Mutating a minibinder against the YqfO NIF3/CutA domain

The target was the NIF3/CutA domain of the bacterial protein Bsu YqfO. Its binding site combined an exposed strand edge with the surrounding loops and a few helix residues, and the binder was a 77-residue miniprotein.

Target sequence: MYKLCFFVPESHVEQVKAALFAQGAGKIGEYDCCAWQVLGTGQFKPLAASQPFIGETGKITTLDEYKVEMVCDDQLIKQVVVALLQAHPYQEPAYDVTKILSLSDLPE

Starting binder sequence: RFNSADNYVVLIAAMQDGKYYVYVRRFRRDANGKWQPAGPWQALEFDEREERDYYYRLIMAAVNAGDEDALQAILNQ

At the start, A13 and M15 in the binder's first strand paired backbone to backbone with target D64 and T62. Binder V10 rested against target H12 and P89, while binder Y23 and W41 covered target F53 and I54. Salt bridges joined binder D17 to target K59 and binder R57 to target E10.

Every structure here, and every gain, loss or tie in binding, was a computational estimate rather than a measurement. Each mutant was built on and compared with the reference, meaning the best design up to that point, initially the starting binder.

Summed up in a word, the prediction for G33→H was neutral. Binder G33, in the fourth strand, had only grazed target Q86, so there was little contact to lose. The histidine could not be placed reliably, which left its interactions unknown. The starting binder remained the reference.

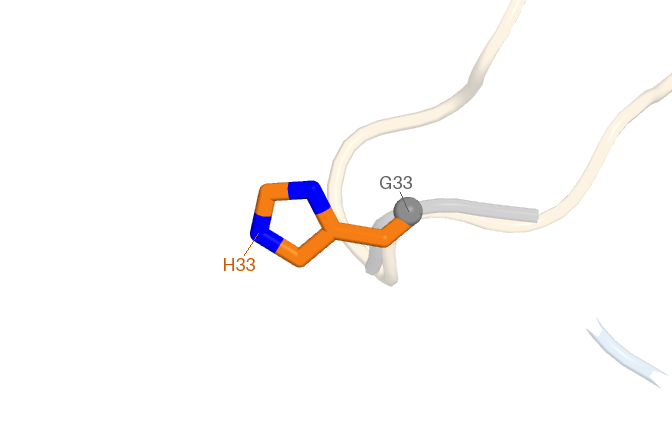
G33→H is shown with the old residue in gray and the new in orange; target residues, blue in close-ups, were too distant to draw. The close-ups each come from a single predicted structure, whose polar contacts are dashed; the description keeps to bonds found in a majority of the models.

After M15→T + Q16→W + N32→S, the binder's predicted affinity was on a par with the reference. In the first strand, M15 had paired with target T62 through its backbone, and Q16 had lain against target G55 and E56, hydrogen bonding to E56 and T61. Binder loop residue N32 had just brushed target Q86. The mutant's geometry was uncertain, but the tie suggested that none of the old side chains was essential. The mutations were not kept.

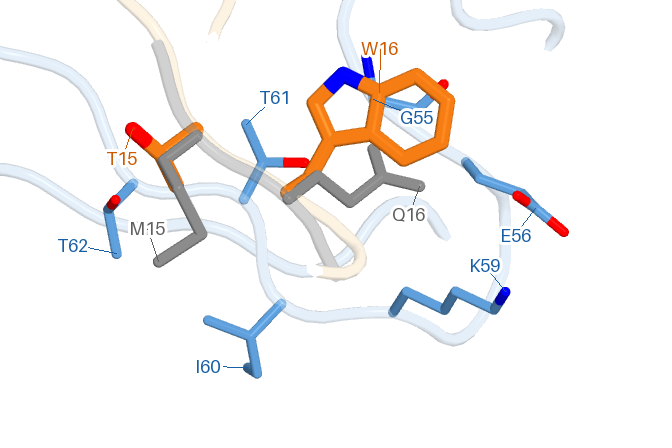
Q16→W and M15→T are shown with target G55, E56, K59, I60, T61 and T62.

For Q16→R + F27→Y, the model returned unaltered binding. Binder R16 exchanged the glutamine's hydrogen bonds for a salt bridge with target E56. In the third strand, Y27 kept the phenylalanine's contact with target P89 and added a hydrogen bond to its backbone, while binder W35 lost its backbone bond to target Q86. These gains and losses may have cancelled, and the reference stood.

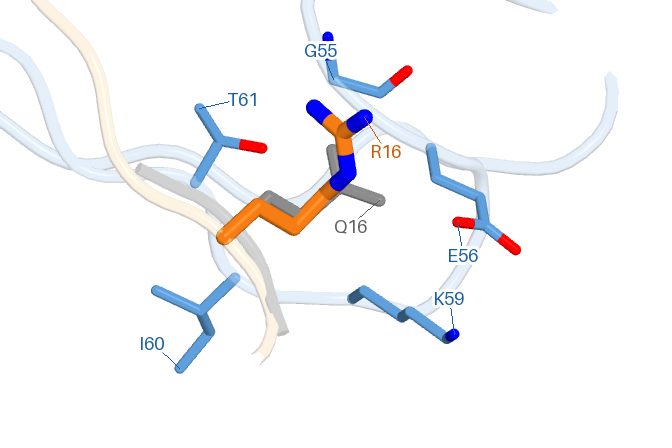
Q16→R is shown with target G55, E56, K59, I60 and T61.

The V9→P mutant was predicted to be far better able to bind the target. Both valine and proline, in the loop before the binder's first strand, only skimmed target S11 and H12. Elsewhere, binder S4 gained contact and a backbone hydrogen bond with target Q15, and binder Y8 reached target S11, although binder I12 lost target Y90 and binder W35 lost its backbone bond to target Q86. Proline restricts backbone rotation, so it may have helped by holding the loop in a shape suited to binding. This mutant became the reference.

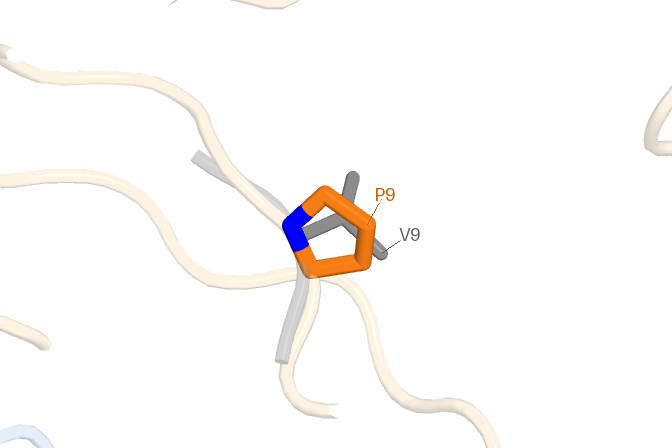
V9→P is shown with no target residue near enough to draw.

With M15→R + Q16→R + K34→R, the modelled hold on the target was neither tighter nor looser. Binder R15 preserved the pairing with target T62, which needs only backbone atoms. Binder R16 again replaced hydrogen bonds with a salt bridge to target E56. In the fourth strand, K34 had bonded to the backbone of target L85, H88 and Y90, whereas R34 bonded to target Q91. One set of polar contacts seemed as useful as the other, and nothing was carried forward.

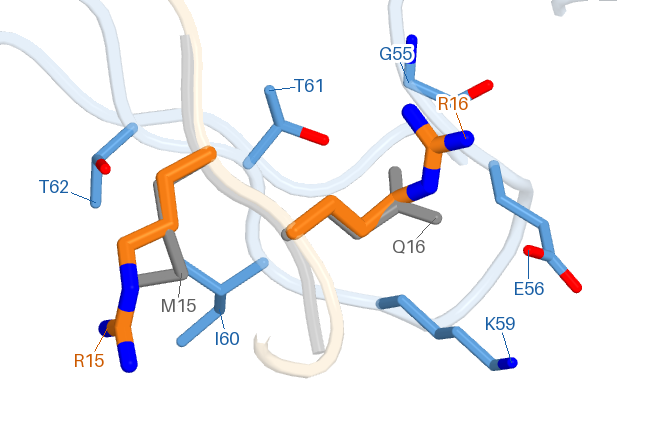
Q16→R and M15→R are shown with target G55, E56, K59, I60, T61 and T62.

According to the model, L11→V + I12→L + F27→M likely enhanced binding. Binder V11 retained the backbone hydrogen bond to target S11 and now also nestled against that residue. Binder L12 kept target L63 and reached target P9, while M27 took over the phenylalanine's contact with target P89. Binder S4 lost its bond to target Q15, and binder A14 eased away from target L63. Valine favors strands, and leucine branches farther from the backbone than isoleucine, so the first strand may have fitted better, though no single mutation could be credited. All three entered the reference.

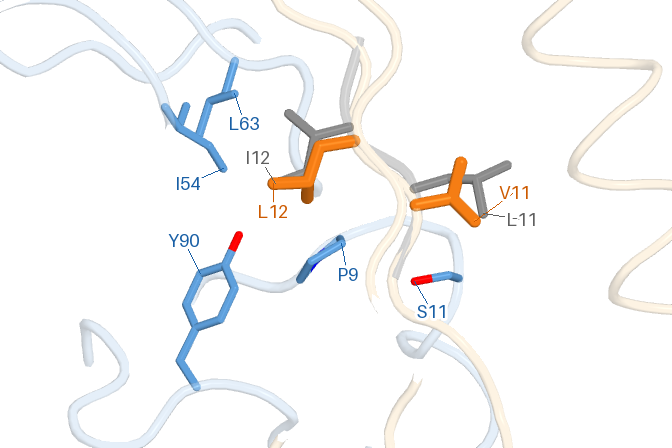
I12→L and L11→V are shown with target P9, S11, I54, L63 and Y90.

In a word, the computed verdict on Y8→S + V10→L was better. In the binder's loop, S8 gave up the tyrosine's packing against target S11 and H12, kept the backbone bond to H12 and added a hydrogen bond to target Q15. Binder V10 had touched target P9, H12 and P89, and the longer leucine reached Y90 as well, although binder L12 lost target L63. Fuller occupation of this ring-lined patch was a plausible cause, but the serine could also have contributed. Both mutations were carried into the reference.

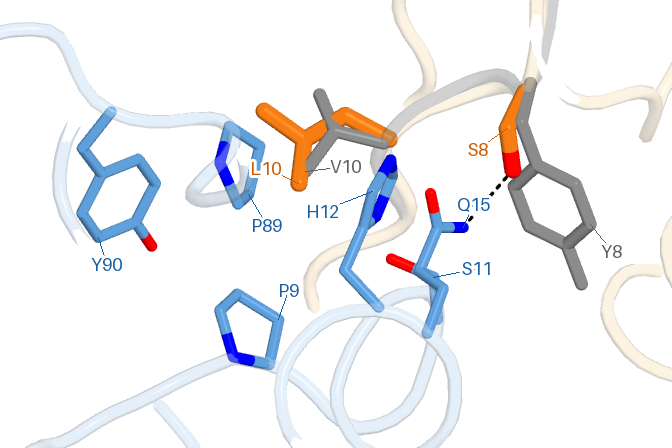
V10→L and Y8→S are shown with target P9, S11, H12, Q15, P89 and Y90.

After V11→H + Q16→Y + W41→E, the binder showed a large loss in predicted affinity. The first strand appeared to slip by one residue: the backbone bonds to target S11, D64 and T62 now came from binder L12, A14 and Y16, where the reference used positions 11, 13 and 15. Binder H11 lay against target Y90, and binder L10 lost target P9, H12 and P89. In a binder loop, W41 had covered target F53 and I54, but glutamate touched only F53. Either the shifted strand or a charge beside a hydrophobic surface could have been costly. The mutant was discarded.

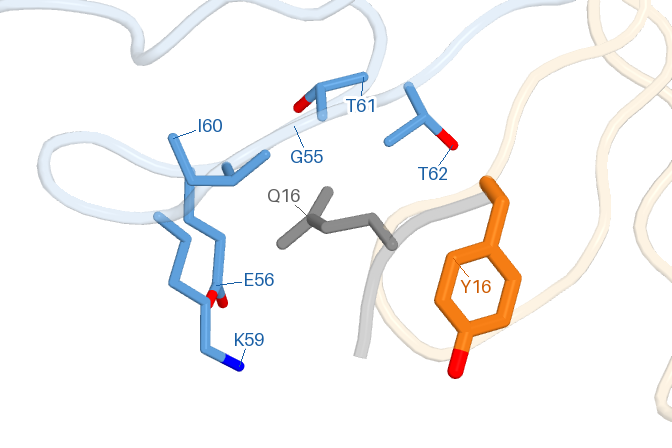
Q16→Y is shown with target G55, E56, K59, I60, T61 and T62.

The model's output for L10→F + D17→E was severely impaired binding. Binder F10 met the same target residues as leucine. In the loop after the first strand, E17, like aspartate, formed a salt bridge with target K59 while sitting near the negative charge of target E56. Binder Y56 even gained packing against target E10, so the contacts did not explain the drop. A rigid ring may have fitted poorly at position 10, though the longer acid could not be cleared. The reference was retained.

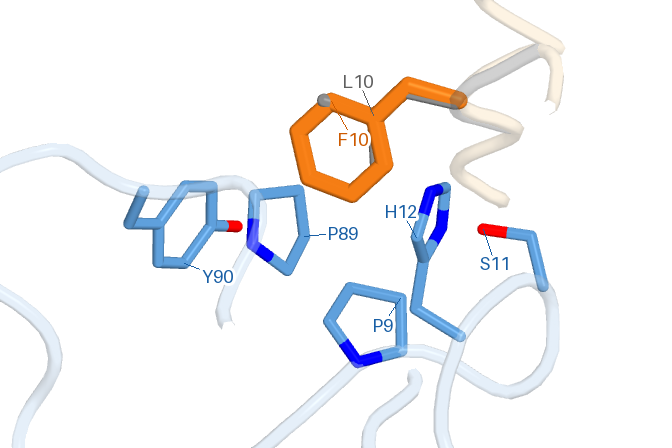
L10→F is shown with target P9, S11, H12, P89 and Y90.

The A14→G mutant was expected to be just as able to bind as the reference. Alanine at this first-strand position had made only glancing contact with target T61, T62 and L63, and glycine did likewise with the latter two. Binder L12 and Y23 gained contact with target L63, while binder W35 lost target A87. The methyl group apparently mattered little, and alanine stayed.

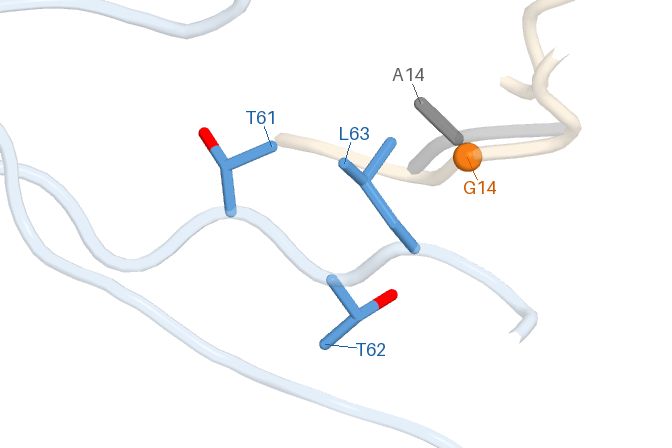
A14→G is shown with target T61, T62 and L63.

The mutation Y23→R left the computed grip on the target about the same. From the binder's second strand, tyrosine had spanned target F53 and I54, whereas arginine touched only I54. Binder L12 regained target L63, and binder D53 came near the like-charged target D64. Arginine's long hydrocarbon stem may have partly stood in for the ring. The reference did not change.

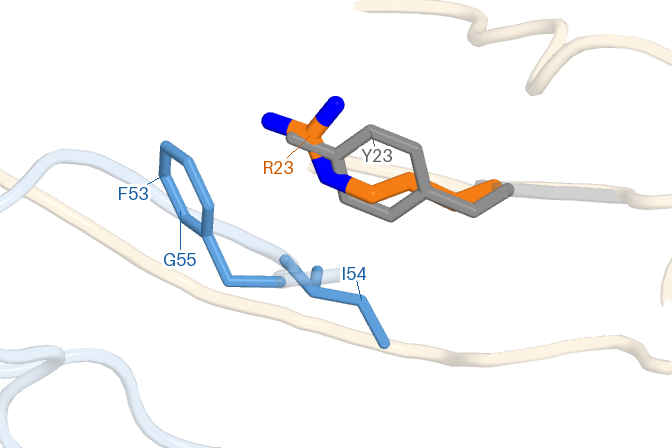
Y23→R is shown with target F53, I54 and G55.

Going by the model, Q36→V likely had no effect on binding. Binder Q36, in the fourth strand, had hydrogen bonded to target Q91, and valine made no lasting contact. Surface hydrogen bonds often earn little because water can satisfy the same groups, which may have applied here. Glutamine was retained.

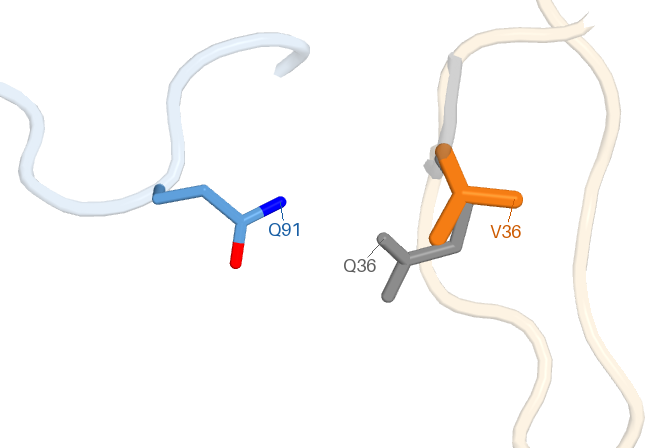
Q36→V is shown with target Q91.

Put briefly, the prediction for L10→F + Y23→N was far worse. Binder F10 again kept leucine's partners, while N23 held target I54 but lost F53. Binder W41 lost target I54, binder L12 gained target F53 and L63, and binder Q16 moved its hydrogen bond from target E56 to the backbone of K59. Phenylalanine at position 10 had now appeared in two large losses, and position 23 had tolerated arginine, so suspicion fell mainly on F10, although it was not tested alone. Neither mutation was kept.

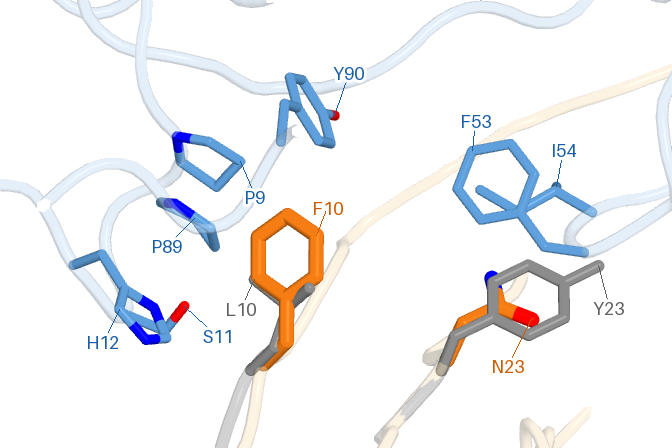
L10→F and Y23→N are shown with target P9, S11, H12, F53, I54, P89 and Y90.

After K34→E, predicted affinity stayed level with the reference. Binder K34 had donated hydrogen bonds to the backbone of target L85, H88 and Y90 and lain along L85, Q86 and Q91. Glutamate cannot donate such bonds and kept only target Q86, while binder W35 gained target H88. Tolerance of a charge reversal suggested that the lysine's elaborate network added little overall. The reference stood.

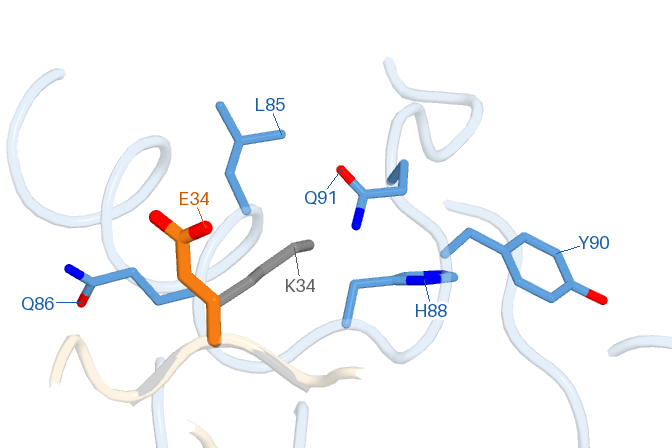
K34→E is shown with target L85, Q86, H88, Y90 and Q91.

For A14→M + Y23→M, the model reported essentially unchanged binding. Binder M14 extended to target F44 and L63, well beyond alanine's light touch, and M23 preserved the tyrosine's contacts with target F53 and I54. Target I54 gained binder Y21 but lost binder W41, and binder Q16 shifted its hydrogen bond from target E56 to K59. Packing seemed to have been redistributed without net benefit, and the pair was not adopted.

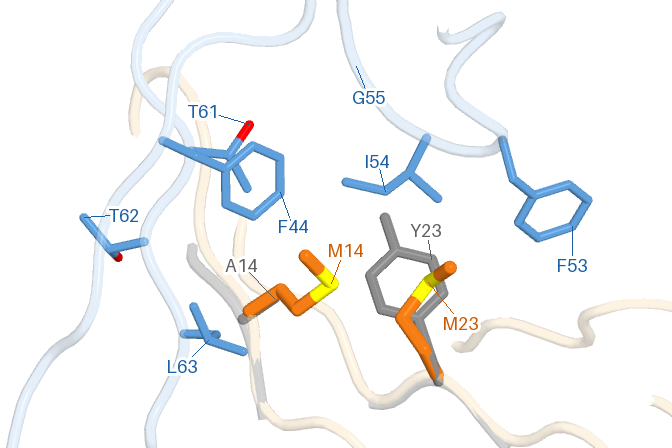
A14→M and Y23→M are shown with target F44, F53, I54, G55, T61, T62 and L63.

The K34→R mutant was predicted to bind about as well as the reference. Binder R34 kept the positive charge, the bond to the backbone of target L85 and the contact with target Q86, but dropped the lysine's other interactions. As with glutamate, the position seemed undemanding. Lysine remained.

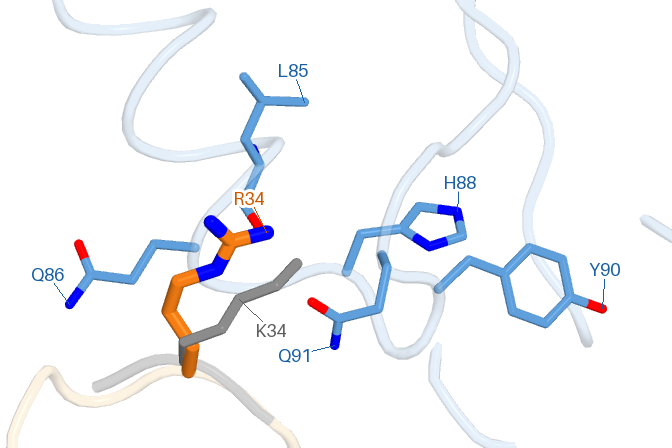
K34→R is shown with target L85, Q86, H88, Y90 and Q91.

With S8→M, the modelled hold neither tightened nor loosened. Binder M8 kept the backbone bond to target H12 and leaned against that residue, but lost serine's hydrogen bond to target Q15. The backbone of binder S4 bonded to Q15 instead, perhaps compensating. Serine stayed, though the tie hinted that leucine had driven the earlier gain from Y8→S + V10→L.

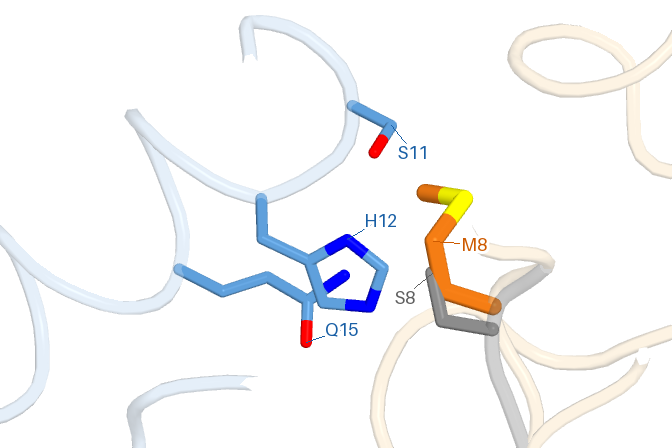
S8→M is shown with target S11, H12 and Q15.

The best design overall carried Y8→S + V9→P + V10→L + L11→V + I12→L + F27→M. It was predicted to bind far better than the starting binder, and its interface was modelled with confidence.

Final binder sequence: RFNSADNSPLVLAAMQDGKYYVYVRRMRRDANGKWQPAGPWQALEFDEREERDYYYRLIMAAVNAGDEDALQAILNQ

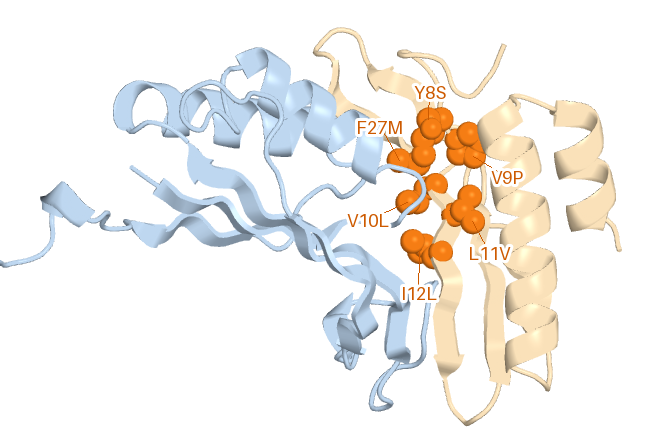
The final complex is shown with the target in pale blue, the binder in pale orange and the side chains that differ from the start as orange spheres.

The predictions favored a binder whose first strand stayed in register, with backbone bonds from positions 11, 13 and 15 to target S11, D64 and T62. Proline at binder position 9 gave the only gain traceable to one mutation. Beyond it, the preferred side chains were medium-sized and nonpolar: leucine at 10 against target P9, H12, P89 and Y90, and, as a group, valine at 11, leucine at 12 and methionine at 27. The best design also kept binder W41 over target F53 and I54, and the salt bridges from binder D17 and R57 to target K59 and E10, though none of these was tested alone.

Binder positions 8, 14, 15, 16, 23, 32, 33, 34 and 36 accepted at least some substitutions with little predicted effect, even where hydrogen bonds were lost. The predictions argued against the combinations containing phenylalanine at position 10, and against V11→H + Q16→Y + W41→E, which shifted the strand pairing and set a charge against the target's hydrophobic patch.